Client: The site on this GST N-terminal domain-containing protein mixes greasy side chains and exposed loop backbone with charged helix residues. How does a nanobody cover the greasy parts while satisfying the polar ones?

Consultant: We can ask that edit by edit. Every structure and binding effect here comes from computation, not measurement.

Client: The target is: MVKPVIYTTPTCQFCKMAKAFFQEKGVAYEEKDVVSDLQARQEMVDKSGQLGVPVITIGDNVIVGFDRHALEHLLEEK

The starting nanobody is: QVQLVETGGGLVQAGGSLRLSCAASGNTSGLKLMGWFRQAPGKQRELVAAIINYRDLVYADSVKGRFTISRDNTKGSVYLQMNSLKPEDTAVYYCAADKDPYDAYGYAYWGRGTQVTVSS

Backbone model:
């Protein structure tokens, strides 16, 4: 399974909720801070077409914002 | 409240250039994002270029080296110089602004859009 990546900023409350979601599910994830890592910011823009956080990637799937239902569905796909 | 008005769209042949302008009026203090988005038929709206925190520039990879965003801080106007235009640049171009550059729940202010059509 490809590890989720979460693009965040330090003050983003929904980013905290997304990280808590993956922690609750026992899923290891990678966090990229787009304020301090401008290459990560460019990655986020190229994948999502926009600047807002959180952006969550699981493989080729890109979720903008924290969408619990979409994330649960993606984690259950075979 | 802020109003954004785009001008400068039109029809141009591939390889040509256009310059878009966005005039901002109203209470523009505290706008930390100003930028350009575009939407082609059947596609989602996507970032083209933005100025973050008044000075930090970001471009979509597809337009790097061809498009240049700039801002006249005195007038609050934002410009998009589009060179080496391709048919795939055809879209409605929107100016957008917000106090929070990284707000995934949408930007507060949007212009009406201006059509750019690039013919082959």
């Amino acid at each position: 399974m490809v590890k989720p990546v979460i693009y965040t900023t330090p003050t983003c409350q929904f980013c905290k909720m997304a990280k808590a979601f993956f922690q609750e599910k026992g899923v290891a994830y990678e966090e990229k801070d787009v304020v301090s890592d401008l290459q990560a910011r460019q990655e986020m823009v190229d994948k999502s077409g926009q600047l807002g956080v959180p952006v969550i990637t699981i493989g080729d799937n890109v979720i903008v914002g924290f969408d619990r239902h979409a994330l649960e569905h993606l984690l259950e796909e075979k | 409240q802020v109003q954004l008005v785009e001008t400068g769209g039109g029809l141009v042949q591939a390889g040509g250039s256009l310059r878009l302008s966005c005039a901002a009026s109203g209470n523009t203090s505290g706008l930390k994002l100003m930028g350009w988005f575009r939407q082609a038929p059947g596609k989602q709206r996507e970032l083209v270029a933005a100025i973050i925190n008044y000075r930090d520039l970001v471009y979509a990879d597809s337009v790097k080296g061809r498009f240049t965003i700039s801002r006249d801080n005195t007038k609050g106007s934002v410009y998009l110089q589009m060179n080496s235009l391709k048919p795939e640049d055809t879209a409605v171009y929107y100016c957008a602004a917000d106090k929070d550059p990284y707000d995934a729940y949408g930007y507060a202010y949007w212009g009406r859009g201006t059509q750019v059509t690039v013919s082959s």

Numbering runs sequentially along each chain, without an antibody scheme. How do they meet?

Consultant: The binder's framework L47 lies against target V45 and L51, and its CDR2 residue D56 forms a salt bridge with target R41. CDR3 reaches the target's loops. Each trial edits the binder and is compared with the best design so far, the parent sequence.

Client: Say we change Y to R at positions 102 and 105, in CDR3. Y102 rests against target T9, V34, R41 and L51, and hydrogen-bonds to R41 and, backbone to backbone, V53. Y105 lies on target F14. Gain, loss or no real change?

Consultant: A large predicted loss, with no reliable binding pose. Arginine may suit greasy surroundings beside target R41 poorly, but either edit could be responsible.

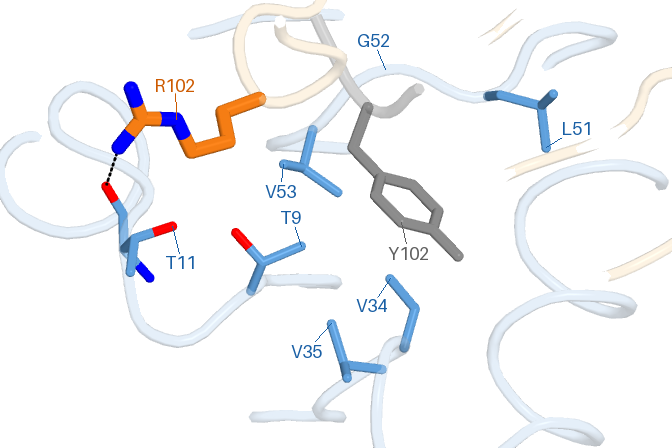
Y to R at position 102 near target T9, V34 and L51, with the old side chain gray, the new one orange and target residues blue. These views use one predicted model apiece and draw its polar contacts as dashes; the discussion ignores those that don't recur across predictions.

Client: Where does Y to R at position 102 stand when paired with Y to L at 107? Y107 only grazes target L51 and G52.

Consultant: Far behind the parent sequence in predicted binding, again without a settled pose. Suspicion falls on the shared arginine.

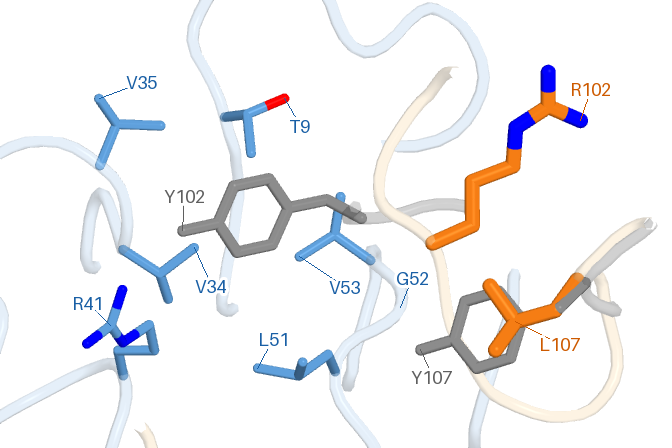
Y to R at 102 and Y to L at 107, laid onto the earlier pose, with target V34, R41 and L51.

Client: Do Y to F at position 59 and A to Y at 104 raise affinity? Y59, in CDR2, hydrogen-bonds through its backbone to target Q42; A104 sits against target G52 and V53.

Consultant: No, predicted affinity is about unchanged, so the parent sequence stays. F59 keeps the bond, which needs no side-chain hydroxyl. Y104 reaches target G52, V64 and G65 without evident benefit.

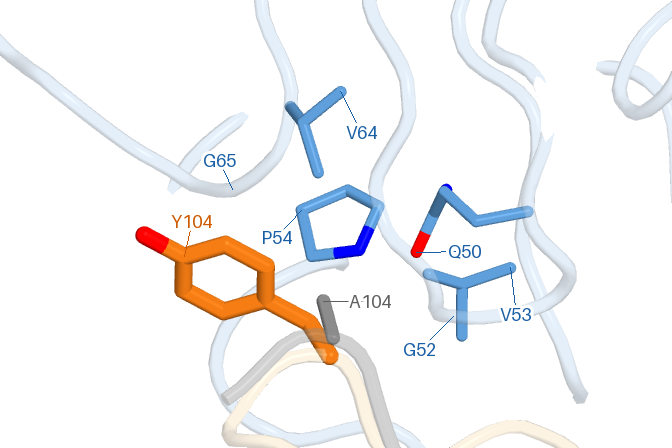
A to Y at position 104, with target G52, V64 and G65.

Client: Should Y to T at position 59 with A to N at 104 be avoided?

Consultant: Yes, predicted binding drops. T59 keeps the backbone bond and N104 adds one to target V53's backbone, but binder D56 loses its salt bridge to R41, which may outweigh that addition.

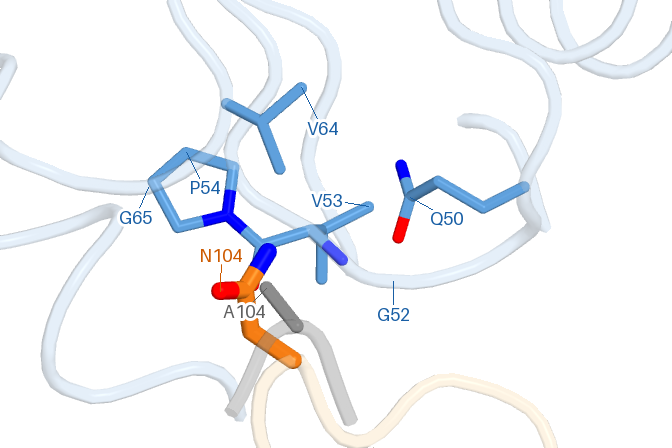
A to N at position 104, with target G52 and V53.

Client: Suppose we take Y to D at position 59 and D to E at 103, where the aspartate just brushes target G52. Gain or loss?

Consultant: No real change is predicted, and neither is kept. D59 still bonds to target Q42 through its backbone, and E103 only skims Q50 and G52.

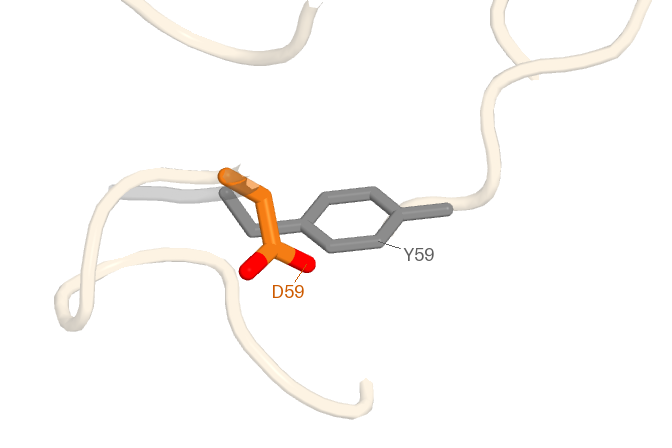
Y to D at position 59, with no target residue close enough to draw.

Client: Where do D to S at position 103 and Y to E at 105 leave us? That replaces the ring lying on target F14.

Consultant: Ahead in predicted binding, so both enter the parent sequence. S103 hardly meets target G52, E105 hardly meets F14, and binder V58 trades target L51 for R41. These contacts don't explain the gain.

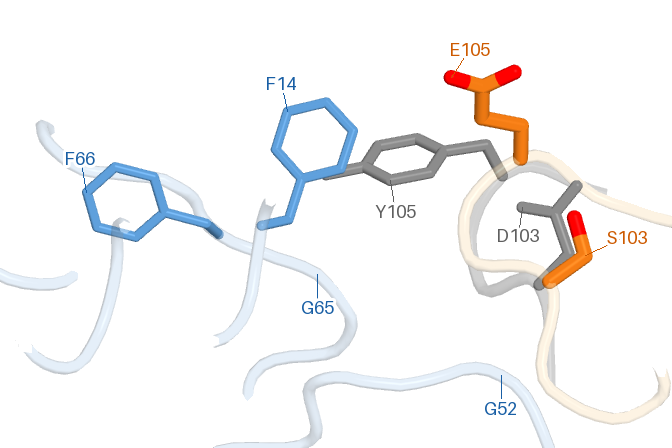
Y to E at 105 and D to S at 103, with target F14 and G52.

Client: Do I to V at position 52 and A to M at 104 improve affinity? I52, in CDR2, leans on target R41 and L51; A104 now only grazes target V53.

Consultant: No, they reduce predicted affinity. M104 spreads over target G52, V53, P54, V64 and G65, while the shorter V52 nearly lets go of both partners. More contact in one place may not repay a gap elsewhere.

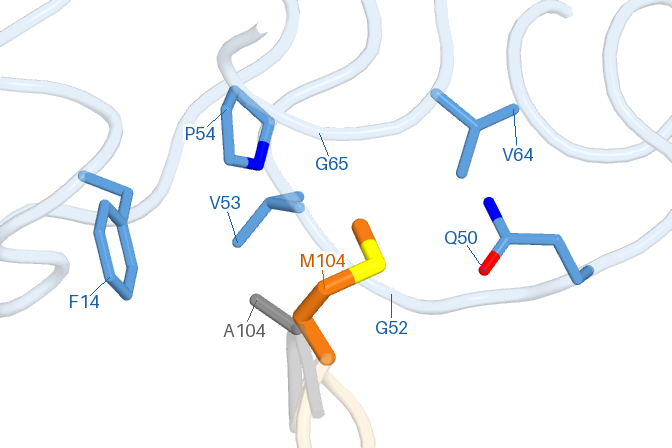
A to M at position 104, with target V53, P54 and V64.

Client: Should we avoid L to P at position 33 with V to L at 58? L33, in CDR1, brushes target L51, and V58 rests on target R41.

Consultant: Yes, modelled binding falls. L58 adds target V45, but P33 makes no lasting contact and binder I52 loses R41 and L51. Proline might distort the loop, or leucine crowd its neighbours.

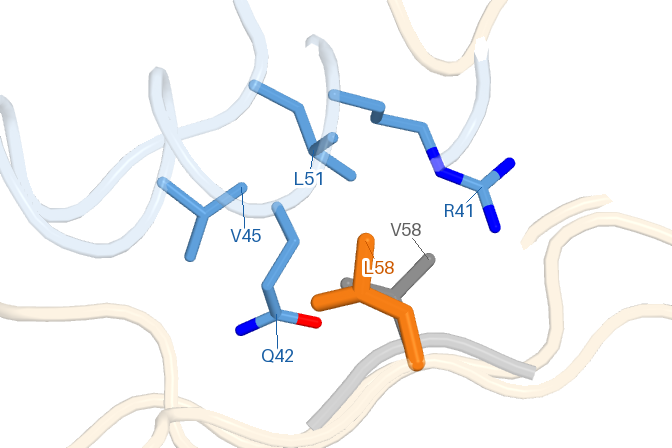
V to L at position 58, with target R41 and V45.

Client: Say we change L to Q at position 57, which skims target R41, and Y to Q at 102, still nestled by target V34 and L51. What happens?

Consultant: A large predicted loss, leaving no trustworthy pose. Glutamine can hydrogen-bond but lacks the ring's broad face, a plausible cause, though the edits aren't separated.

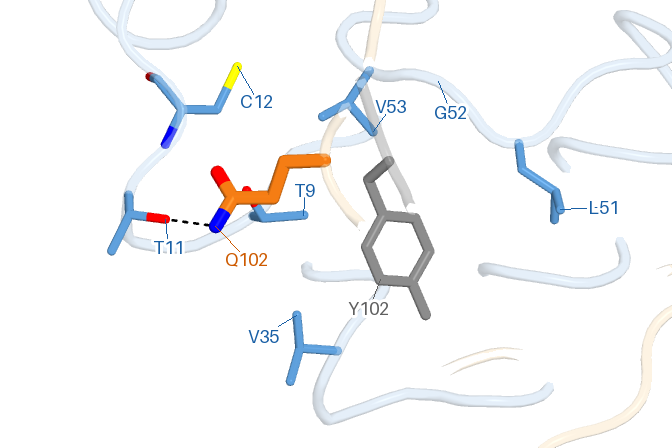
Y to Q at position 102, with target T9, V35 and L51.

Client: Where does A to S at position 104 stand alone, given alanine's faint contact with target V53?

Consultant: Ahead in the prediction, and it joins the parent sequence. S104 settles against target F14 and hydrogen-bonds to V53's backbone. A small hydroxyl probably satisfies that backbone without disturbing anything; asparagine also bonded there, but its variant lost the salt bridge.

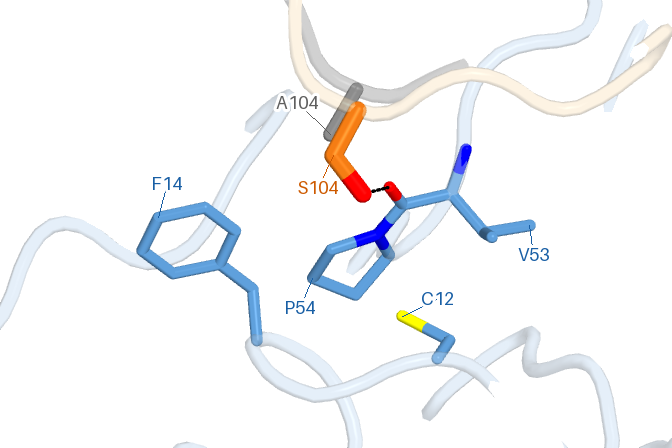
A to S at position 104, with target F14 and V53.

Client: Is Y to F at position 102 an affinity gain? The tyrosine now touches target V35 too, and still hydrogen-bonds to R41.

Consultant: No, predicted affinity holds about level, and tyrosine stays. F102 loses the bond to R41 but keeps the packing and the backbone bond to target V53. The ring appears to matter more than its hydroxyl.

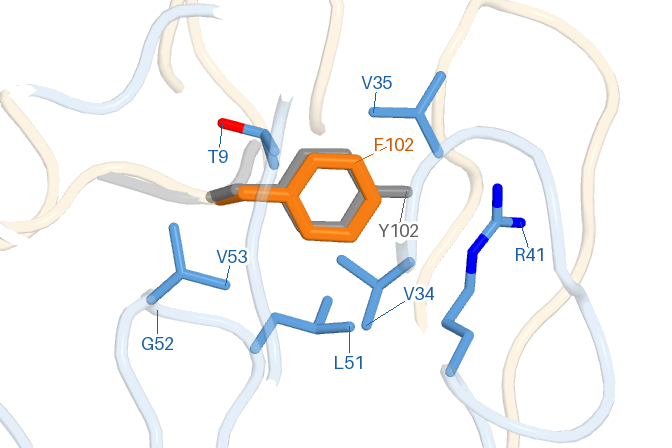
Y to F at position 102, with target V34, R41 and L51.

Client: Should Y to R at position 59 with Y to H at 107 be avoided? The first bonds to target Q42; the second grazes target L51 and G52.

Consultant: Yes, computed binding drops. R59 keeps the backbone bond, H107 skims only L51, and binder V58 leaves target R41. Such small shifts give no clear cause.

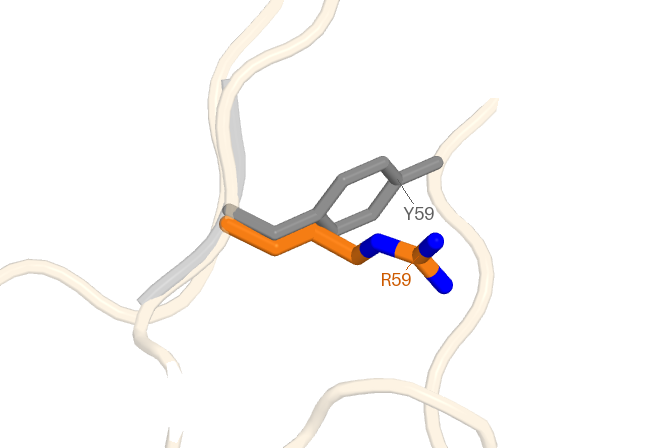
Y to R at position 59, with no target residue near enough to draw.

Client: Suppose we make I to Y at position 52, against target R41 and L51, and P to V at 101, which brushes L51. Gain or loss?

Consultant: A large predicted loss, with no dependable pose. Tyrosine may be too bulky there, or CDR3 may need the proline's rigidity.

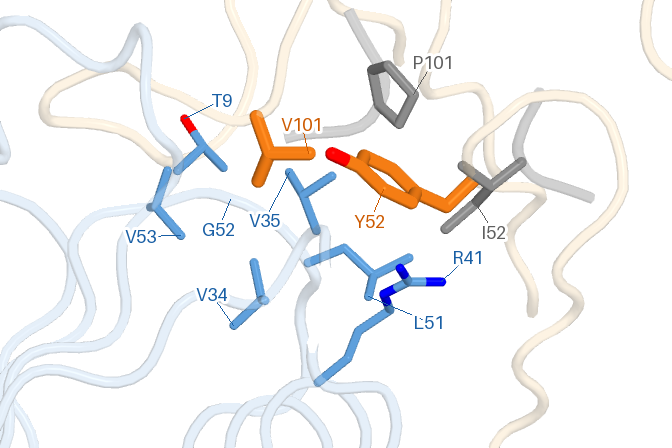
I to Y at 52 and P to V at 101, with target R41 and L51.

Client: Where does Y to R at position 59 stand alongside S to Q at 103? S103 lightly touches target G52 and V53.

Consultant: Far behind in predicted binding. R59 keeps its bond and Q103 grazes G52. Binder S104 trades target F14 for G52, and Y102 loses target V35, hinting at a displaced CDR3. Both variants carrying R59 fall behind, though neither isolates it.

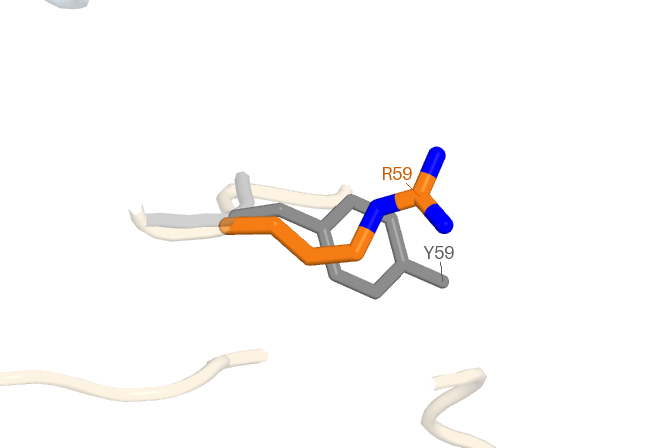
Y to R at position 59, with no target residue in drawing range.

Client: Do L to F at position 33 and N to F at 53 increase affinity? L33 barely reaches target L51, and N53 has no lasting target contact.

Consultant: Yes, predicted affinity improves, and both join the parent sequence. F33 lies against target L51, which binder I52 gives up, while F53 stays clear of the target. The larger ring may cover that leucine better, but the credit belongs to the pair.

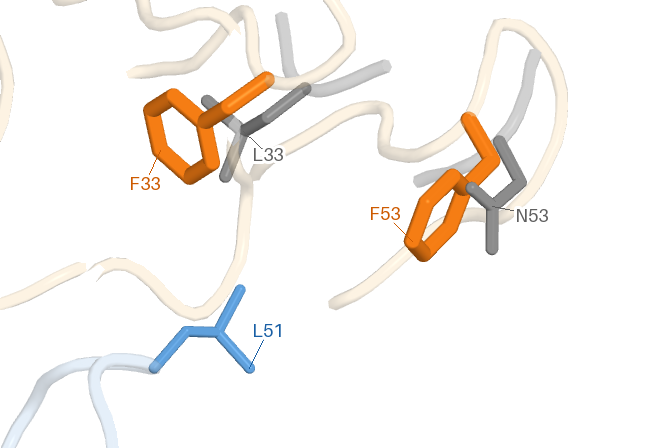
L to F at 33 and N to F at 53, with target L51.

Client: Should Y to T at position 102 be avoided? The ring still sits among target T9, V34, R41 and L51.

Consultant: Yes, predicted binding drops sharply, and no convincing pose remains. This lone edit shows that the position matters; threonine is presumably too small to span those residues.

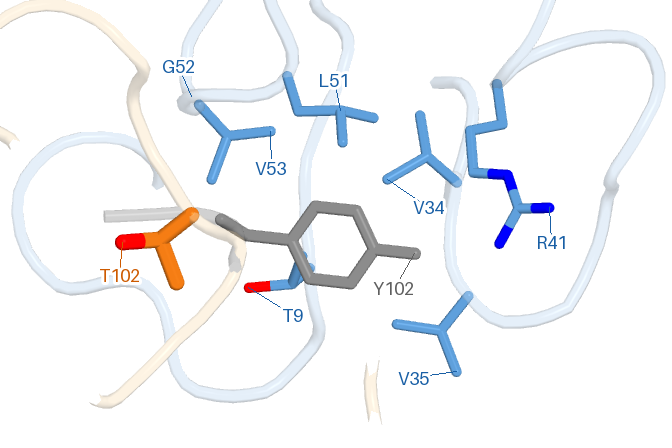
Y to T at position 102, laid onto the earlier pose, with target T9, V34, R41 and L51.

Client: Say we combine Y to Q at position 102 with S to Y at 104, replacing the serine that touches target F14 and bonds to V53. What follows?

Consultant: A large predicted loss, without a reliable pose. A ring at 104 apparently cannot stand in for one at 102.

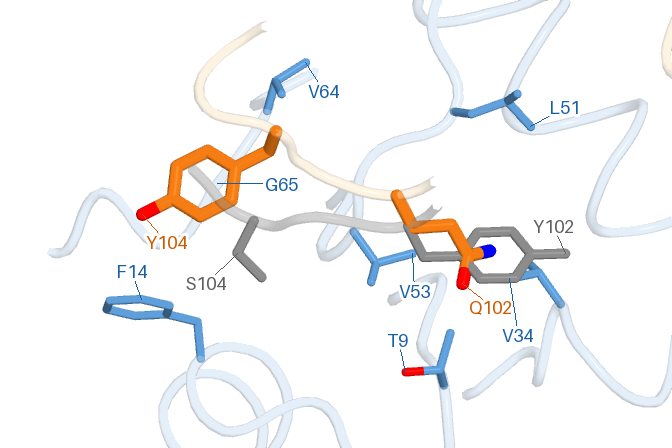
Y to Q at 102 and S to Y at 104, with target F14, L51 and V53.

Client: Which design is best overall?

Consultant: The one carrying F33, F53, S103, S104 and E105. It has a confident modelled interface and is predicted to bind far better than the start: QVQLVETGGGLVQAGGSLRLSCAASGNTSGLKFMGWFRQAPGKQRELVAAIIFYRDLVYADSVKGRFTISRDNTKGSVYLQMNSLKPEDTAVYYCAADKDPYSSEGYAYWGRGTQVTVSS

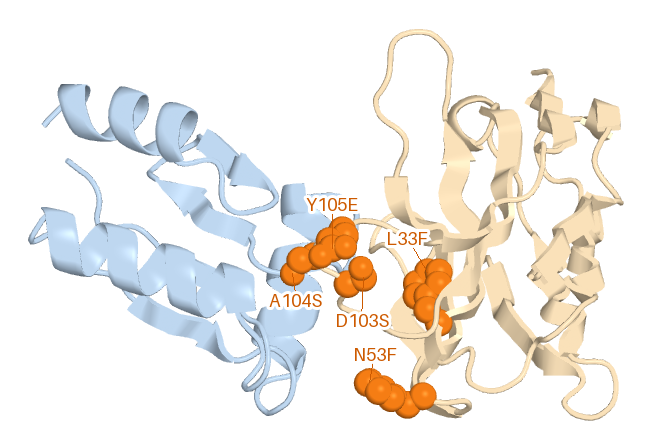
The final complex, target pale blue and binder pale orange, with side chains that differ from the start as orange spheres.

Client: So what does this target want?

Consultant: The predictions favor an aromatic ring at binder position 102, tyrosine or phenylalanine, against target T9, V34, R41 and L51. They favor a small hydroxyl at 104 for target V53's backbone, and greasy cover for target L51 from binder L47, V58 and F33, the last tried only with F53. S103 and E105 likewise help as a pair. Binder D56's salt bridge to target R41 looks worth preserving.

Position 59 bonds through its backbone and accepts phenylalanine or aspartate, though variants with arginine or threonine fare worse. Above all, the predictions argue against small, polar or charged replacements for the ring at 102, and they counsel caution in resizing I52 or adding bulk at 104 merely to touch more of the target.